# Designing a minibinder for an archaeal Mut7-C protein

Our target is a Mut7-C RNAse domain-containing protein from Archaea.

Target sequence: MNSSTGGKASSERFLADAMLGKLSRWLRFFGYDVEYVDSSVDDDEIIRKCYSSNLILITMDVDLSRRVKGSILLGSFNTDVQLRTLLEKFPISNEWEMTRCPVCNGGLAMKHEVNGDSVPEAVSRKFNEFWVCSACGRVYWKGSHYDRIKKKLAELKEM

Starting binder sequence: MTAKELLEEAKKLGYTPNALKVIEEAVDLVGDDLEELIKALEEIDDPDAEPWQFVDTVKAYMQ

A model of the two together, with the target as the first chain:
């Protein structure tokens, strides 16, 4: 049931291999559900995980891509080119919101109050909306990094 | 607050070793010139959330 009926964020789940750490962090910022594996995870385990968990593999490795049906083979080391490839195949809504932790891929939930020890005091005085990762507890807010991500997303869609 | 004091706050918050390395290298380069620290961190080509959130922290303390 892989219907792409024009939802907001993509419902597909991805796995990015060891060469694509920066890409995975960008994709998570954009709201994609991306599992990342480092170089200690061998190809057989990557393949098994993709099939057992129904993950779409993202890789630059031609041989690995041939072993995983439906994988996305990237031909460029340029992150913007890579991001455009993902955005074209799996579009996201213009109503983008922070939903994925870029560090651990956990889901983010918005809170108006956070633990006093979880953000710097100056930040807690300046901002009143926080996105908290349910898995690792990291806290995010709509600051300059949010503005840069939003701008980058707009630039990528414009090309 | 000084750049080093802000870096110590990041360590307390549990920033990753890679993020702390990036921030520490920027602090070593520019010292306590917080505006230059922001510029150095904003030029990083990796959108690791923690160095970019550190930029917001620096800006918030400058207010």
């Amino acid at each position: 049931m892989n219907s792409s009926t024009g939802g907001k964020a993509s419902s597909e789940r991805f796995l990015a291999d060891a060469m694509l750490g920066k890409l995975s962090r960008w994709l998570r910022f954009f709201g994609y559900d991306v599992e990342y594996v480092d170089s200690s995870v061998d190809d057989d385990e990557i393949i098994r995980k993709c099939y057992s968990s129904n993950l779409i593999l993202i890789t630059m490795d031609v041989d690995l891509s041939r072993r995983v049906k439906g994988s996305i083979l990237l031909g460029s080391f340029n992150t913007d080119v890579q991001l455009r490839t993902l955005l074209e195949k799996f579009p996201i809504s213009n109503e983008w919101e922070m939903t994925r932790c870029p560090v651990c891929n956990g889901g983010l939930a918005m809170k108006h109050e956070v633990n006093g020890d979880s953000v710097p005091e100056a930040v807690s005085r300046k901002f009143n909306e926080f996105w908290v990762c349910s898995a690792c507890g990291r806290v995010y807010w709509k600051g300059s990094h949010y503005d840069r991500i939003k701008k980058k997303l707009a630039e990528l869609k414009e090309m | 607050m000084t750049a080093k004091e802000l870096l110590e706050e990041a360590k307390k918050l549990g920033y990753t070793p890679n993020a702390l390395k990036v921030i520490e290298e920027a602090v070593d380069l520019v010292g306590d010139d917080l505006e230059e620290l922001i510029k150095a961190l904003e030029e990083i080509d990796d959108p690791d959330a923690e160095p970019w959130q550190f930029v917001d922290t620096v800006k918030a303390y400058m207010q």

Every structure and outcome here is computed rather than measured, so real binding may differ.

## 1. Positions 46, 53 and 57

We begin by changing the binder's aspartate 46 to alanine, glutamine 53 to tryptophan and threonine 57 to glutamine. This variant ranks worse than the starting design, our reference. Ala46 gives up a salt bridge to target Arg25. Trp53 reaches target Phe29 but loses glutamine's hydrogen bond to the target's Val139 backbone, so the added packing may not repay the lost polar contacts.

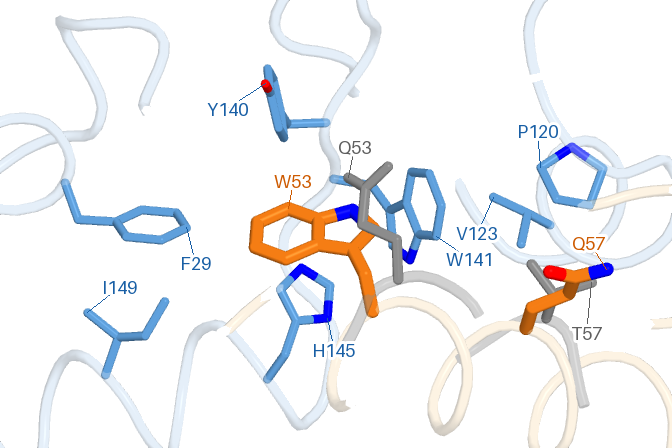
Glutamine 53 to tryptophan and threonine 57 to glutamine, old side chains gray and new orange, with target residues including Phe29, Pro120 and Trp141 in blue. These views use one predicted model apiece and draw its polar contacts as dashes; the description keeps to bonds found in a majority of the models.

## 2. Positions 47, 57 and 59

Next come proline 47 to leucine, threonine 57 to tryptophan and lysine 59 to asparagine. The calculation strongly disfavors them and finds no reliable placement for the binder. In the reference, Pro47 rests against target Lys22, Trp26 and Phe29, and its rigid ring may help shape the binder's loop.

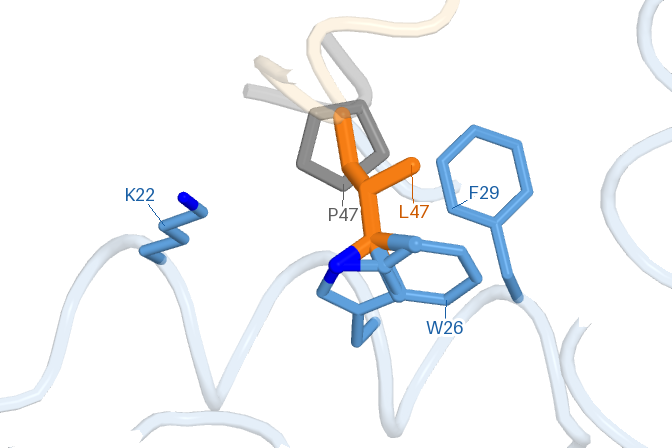
Proline 47 to leucine, beside target Lys22, Trp26 and Phe29.

## 3. Positions 16, 56 and 59

With threonine 16 to aspartate, aspartate 56 to tryptophan and lysine 59 to serine, the design ranks far worse, and its docking is uncertain. Asp56, on the binder's fourth helix, ordinarily hydrogen bonds to target Trp141, Ser144 and His145. A bulky indole is unlikely to reproduce that network.

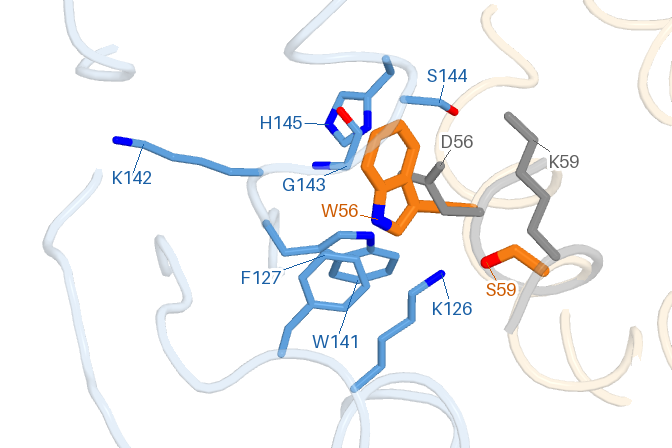
Aspartate 56 to tryptophan and lysine 59 to serine, overlaid on the reference pose near target Trp141, Ser144 and His145.

## 4. Positions 13, 52 and 53

Now take leucine 13 to methionine, tryptophan 52 to glutamate and glutamine 53 to tyrosine. The set is heavily disfavored, leaving no trustworthy complex. It alters several patches at once, including where Leu13 meets target Ser118, Val119 and Pro120, and where Trp52 meets target Trp26, His145 and Arg148.

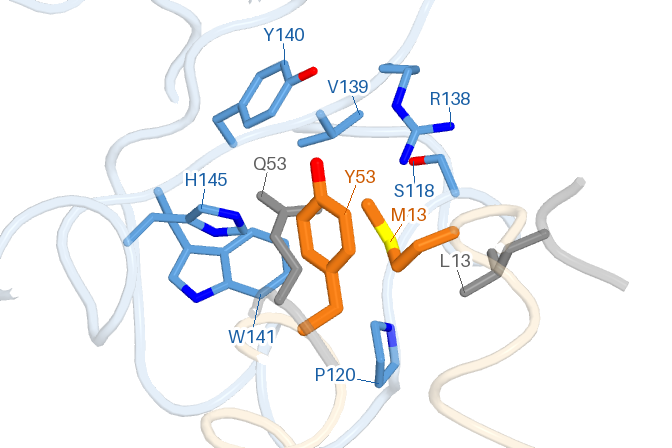
Glutamine 53 to tyrosine and leucine 13 to methionine, near target Pro120, Val139 and Trp141.

## 5. Positions 49, 52 and 53

Changing alanine 49 to proline, tryptophan 52 to phenylalanine and glutamine 53 to serine ranks far worse. All three sit on the fourth helix, and we cannot trust their new contacts. Serine may be too short to reach the target's Val139 backbone as glutamine does.

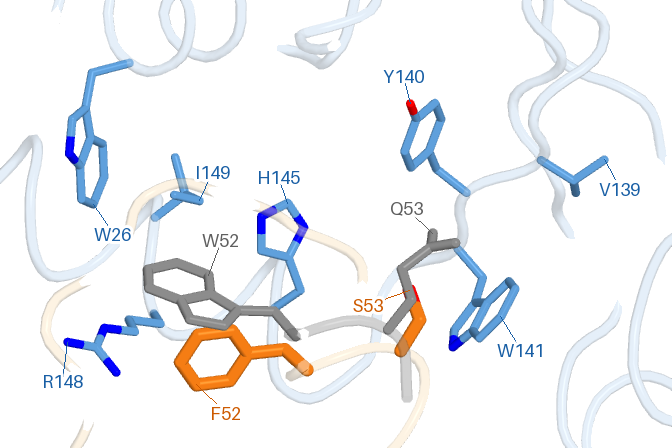
Tryptophan 52 to phenylalanine and glutamine 53 to serine, near target Trp26, Val139 and His145.

## 6. Positions 42, 46 and 60

Here we have glutamate 42 to glutamine, aspartate 46 to lysine and alanine 60 to proline. The variant is strongly disfavored, with no dependable pose. The original acids pair with target Arg148 and Arg25, respectively. Neutralizing one and reversing the other could cost that attraction, while proline could distort the fourth helix.

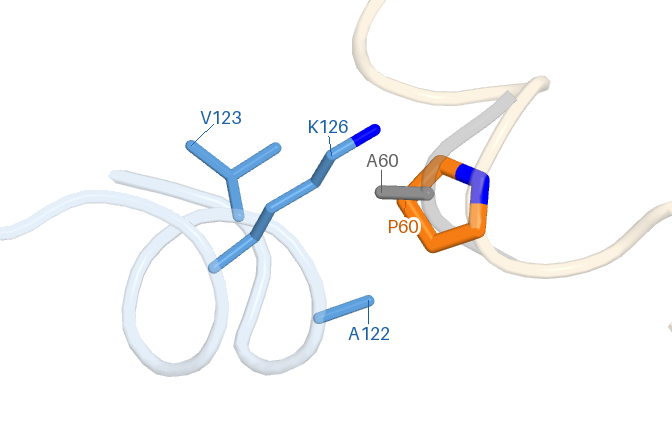
Alanine 60 to proline, overlaid on the reference pose beside target Ala122, Val123 and Lys126.

## 7. Positions 47, 55 and 56

Proline 47 to arginine, valine 55 to isoleucine and aspartate 56 to serine together rank worse. Arg47 keeps only target Trp26 among proline's partners and brings positive charge near target Arg148. Ser56 still hydrogen bonds to target Trp141, but no longer to Ser144 or His145. Both repulsion and a thinner network may contribute.

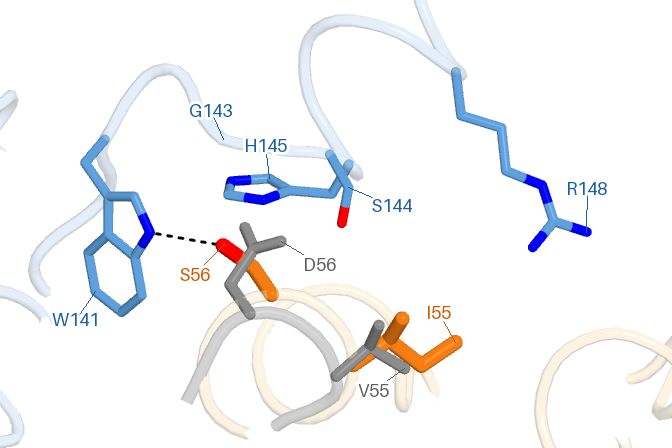
Aspartate 56 to serine and valine 55 to isoleucine, near target Trp141, Ser144 and His145.

## 8. Positions 52, 53 and 63

Consider tryptophan 52 to phenylalanine, glutamine 53 to aspartate and glutamine 63 to asparagine. The calculation disfavors this variant and leaves its placement unsettled. Unlike Gln53, aspartate has no side-chain hydrogen bond donor, and its charge may sit poorly against target Tyr140 and Trp141.

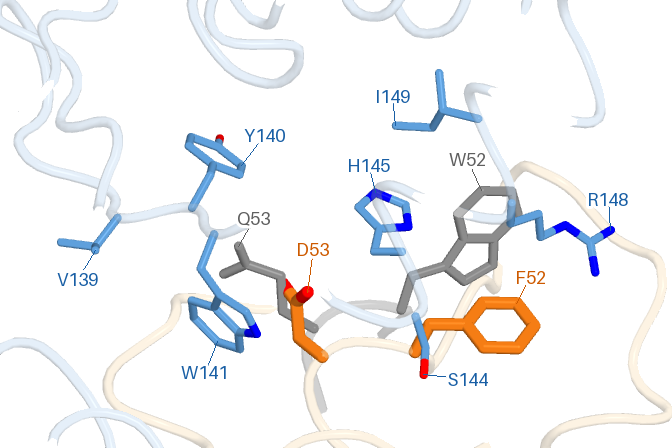
Tryptophan 52 to phenylalanine and glutamine 53 to aspartate, near target Tyr140, Trp141 and His145.

## 9. Positions 16, 52 and 53

We combine threonine 16 to proline, tryptophan 52 to phenylalanine and glutamine 53 to serine, and the result ranks far worse, without a credible pose. Thr16 only grazes target Arg138 in the reference. Suspicion falls on the pair shared with variant 5, though neither mutation is isolated.

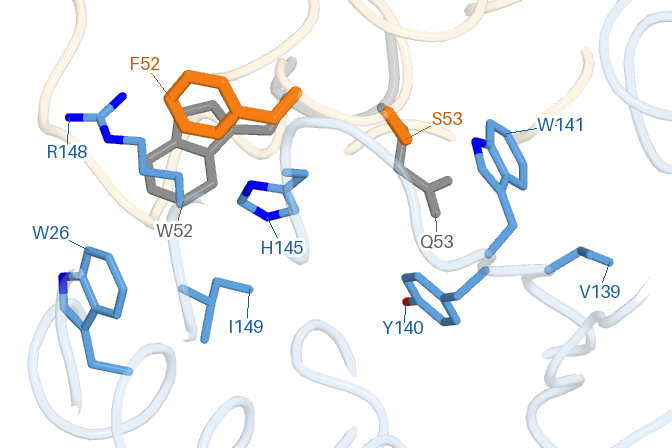
Tryptophan 52 to phenylalanine and glutamine 53 to serine, near target Trp26, Trp141 and Arg148.

## 10. Positions 45, 50 and 61

Aspartate 45 to arginine, glutamate 50 to aspartate and tyrosine 61 to proline are sharply disfavored. The new geometry is unreliable, so we reason from the old. Arg45 would put positive charge near target Lys22, Asp50 might fall short of the salt bridge to target Arg138, and Pro61 removes a ring resting on target Ala122.

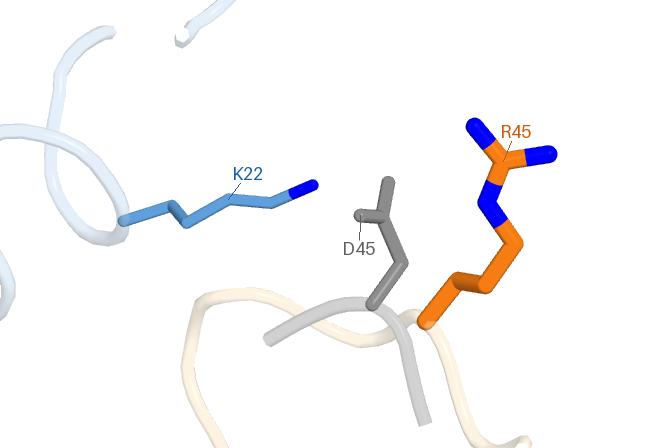
Aspartate 45 to arginine, overlaid on the reference pose beside target Lys22.

## 11. Positions 53, 56 and 59

Now we try glutamine 53 to asparagine, aspartate 56 to asparagine and lysine 59 to glutamate. This ranks far worse, and no clear docking emerges. Asn56 keeps aspartate's size but trades an acceptor oxygen for a donor group, which may upset the hydrogen bonds around target Ser144.

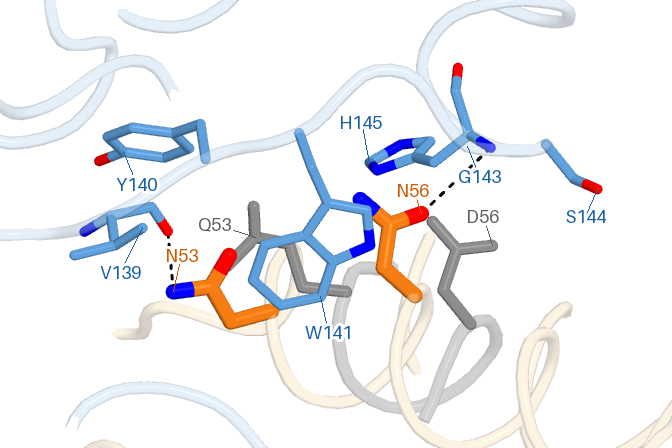
Aspartate 56 to asparagine and glutamine 53 to asparagine, near target Val139, Trp141 and Ser144.

## 12. Positions 14, 46 and 56

The next set is glycine 14 to glutamate, aspartate 46 to lysine and aspartate 56 to asparagine. It is strongly disfavored, and the pose is in doubt. Gly14 ordinarily hydrogen bonds to target Arg138 through its backbone. That loop may be disturbed, and we also remove the acids facing target Arg25 and Ser144.

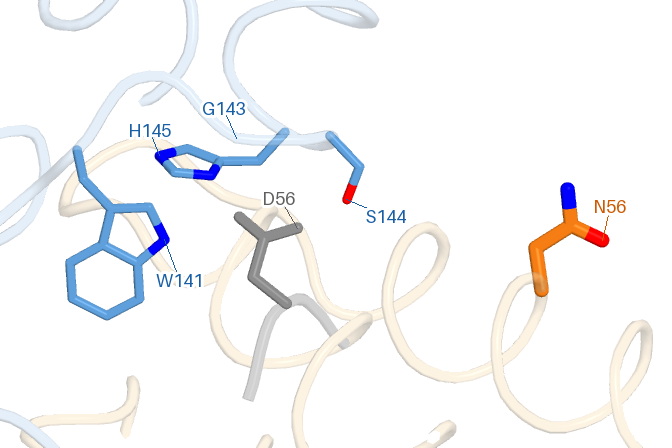
Aspartate 56 to asparagine, overlaid on the reference pose near target Trp141, Ser144 and His145.

## 13. Positions 13, 49 and 53

With leucine 13 to lysine, alanine 49 to proline and glutamine 53 to serine, the binder ranks worse and cannot be placed with confidence. Lysine may be a poor substitute for leucine against the target's nonpolar Val119 and Pro120, and serine again shortens binder position 53.

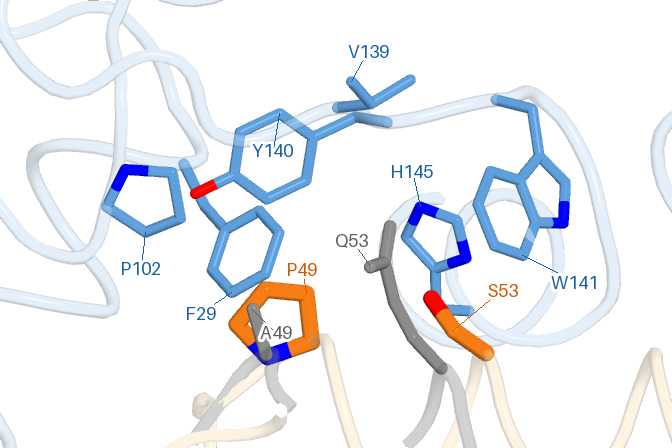
Glutamine 53 to serine and alanine 49 to proline, near target Phe29, Val139 and Tyr140.

## 14. Positions 52, 53 and 59

Tryptophan 52 to tyrosine, glutamine 53 to tryptophan and lysine 59 to asparagine are disfavored by the calculation. Tyr52 gains a hydrogen bond to target Arg148 but loses touch with target Trp26. As in variant 1, Trp53 lies against the target's aromatic rings and forfeits the Val139 backbone bond, a plausible shared cost.

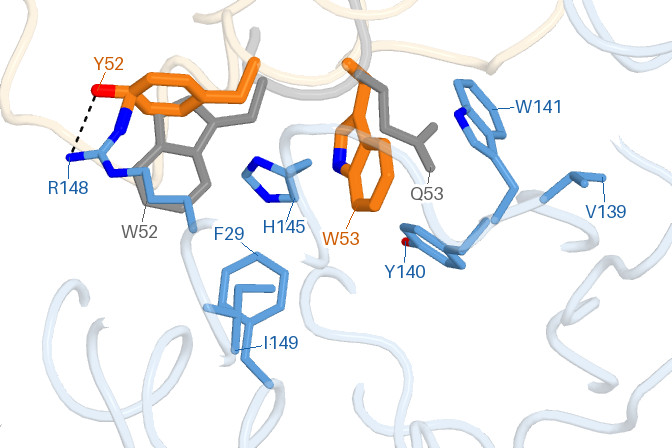
Glutamine 53 to tryptophan and tryptophan 52 to tyrosine, near target Tyr140, His145 and Arg148.

## 15. Positions 9, 16 and 49

Now take glutamate 9 to leucine, threonine 16 to leucine and alanine 49 to proline. This variant ranks better, and all three mutations pass into the new reference. Leu9 settles on target Pro120, where glutamate made no lasting contact. Leu16 leans on target Arg138, although binder Gly14 loses its bond there. Pro49 keeps target Phe29 and Tyr140 and adds Pro102, Val103 and His145. Broader nonpolar contact probably helps, but we cannot single out a mutation.

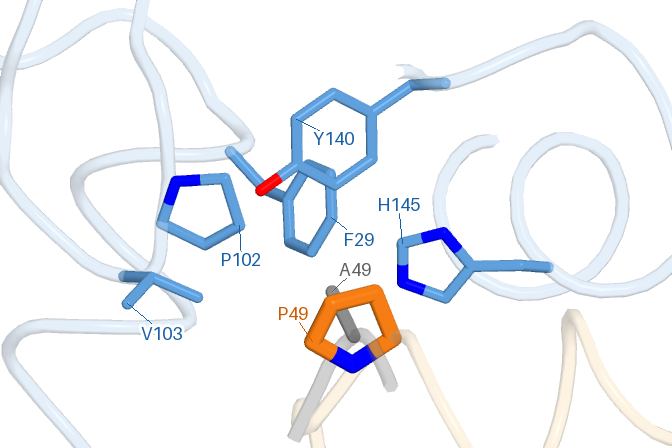
Alanine 49 to proline, among target Phe29, Pro102, Val103, Tyr140 and His145.

## 16. Positions 13, 33 and 53

On this reference, leucine 13 to lysine, aspartate 33 to alanine and glutamine 53 to serine rank far worse, with no convincing complex. Asp33 has no stable partner on the target, so the likelier causes are losing Leu13 against target Pro120 and Gln53 against target Val139.

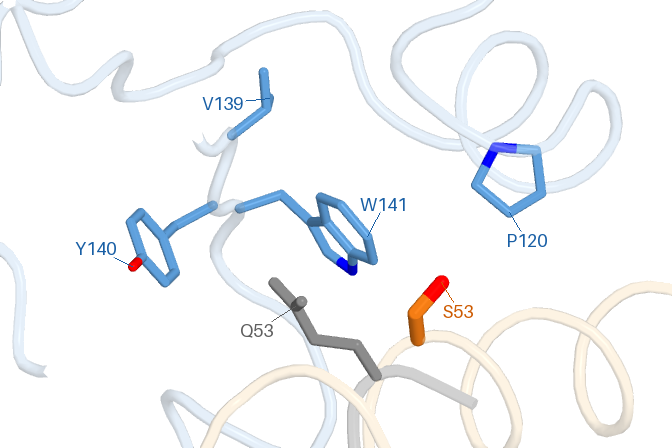
Glutamine 53 to serine, near target Pro120, Val139, Tyr140 and Trp141.

## 17. Positions 13, 46 and 47

We turn to leucine 13 to glutamate, aspartate 46 to isoleucine and proline 47 to glycine. The calculation strongly disfavors them. Glu13 retains target Val119 and Pro120 but loses Ser118. Ile46 exchanges the salt bridge to target Arg25 for contact with Trp26, while Gly47 replaces proline's packing with a backbone bond to that arginine. Lost charge pairing and a looser loop may both matter.

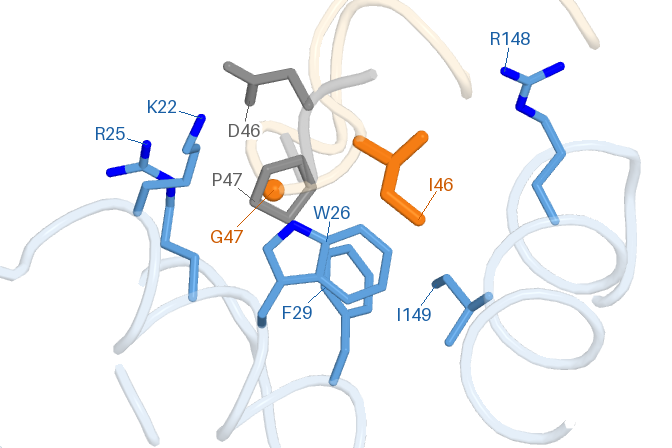
Proline 47 to glycine and aspartate 46 to isoleucine, near target Lys22, Arg25 and Trp26.

## 18. Positions 42, 45 and 52

Glutamate 42 to alanine, aspartate 45 to asparagine and tryptophan 52 to aspartate leave the ranking about level, so the reference stays. Ala42 preserves a backbone bond to target Arg148, while Asn45 loses the one to target Lys22. Asp52 gives up target Trp26 and Ile149 but forms a hydrogen bond with His145 and a salt bridge with Arg148. Polar contacts may be compensating for the missing ring.

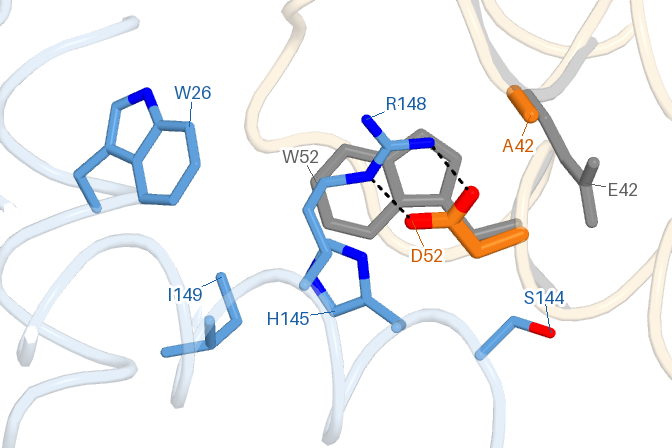
Tryptophan 52 to aspartate and glutamate 42 to alanine, near target Trp26, His145 and Arg148.

## 19. Positions 49, 51 and 53

Here we have proline 49 to alanine, proline 51 to isoleucine and glutamine 53 to asparagine. The variant is strongly favored and becomes the reference. Asn53 keeps the bond to the target's Val139 backbone and adds one to His145, while Ala49 lets go of target Val103 and His145. Elsewhere, binder Trp52 reaches target Phe29 and binder Lys59 bonds to target Ser144, though Leu16 leaves target Arg138.

Neither residue at position 51 steadily touches the target, so contacts cannot explain its role. Removing prolines may let the fourth helix settle differently. Notice that Asn53 also appears in the strongly disfavored variant 11, so the accompanying mutations matter.

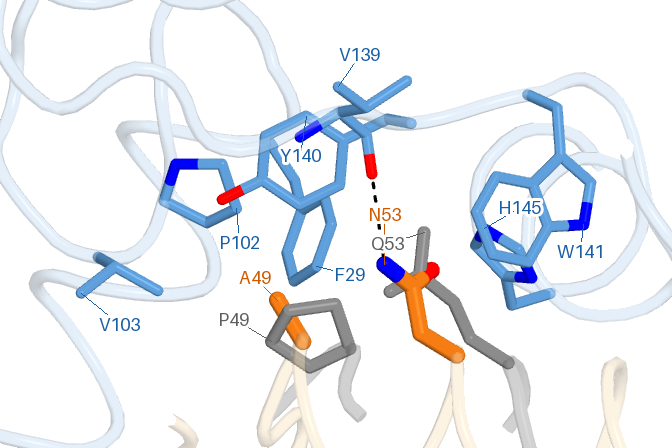
Proline 49 to alanine and glutamine 53 to asparagine, near target Phe29, Val139 and His145.

## What this target wants

Variant 19 is our best overall, ranking far better than the start, with a confidently predicted interface. It carries Leu9, Leu16, Ile51 and Asn53, with position 49 back to alanine.

Final binder sequence: MTAKELLELAKKLGYLPNALKVIEEAVDLVGDDLEELIKALEEIDDPDAEIWNFVDTVKAYMQ

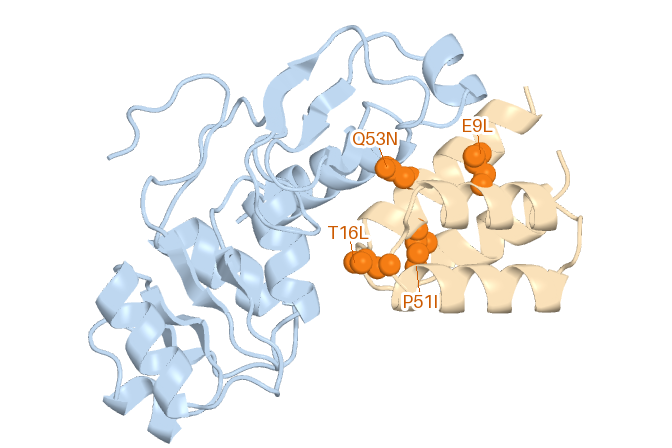
The whole final complex, target pale blue and binder pale orange, with side chains that differ from the start as orange spheres.

The predictions favor a fourth helix with an amide at 53 reaching the target's Val139 backbone, and aspartate at 56 bonding to target Trp141 and Ser144. A small nonpolar residue suits 49. Tryptophan at 52 packs broadly, although aspartate paired with target Arg148 is tolerated in one combination.

Around that helix, they favor leucines at 9 and 13 against target Pro120, proline at 47 against target Trp26, and acids at 46 and 50 facing target Arg25 and Arg138.

Because mutations come in groups, the cautions are inferences: avoid positive charge in the binder's 45 to 47 loop, charge at 13, serine, aspartate or aromatic rings at 53, replacements for Asp56, and proline late in the fourth helix.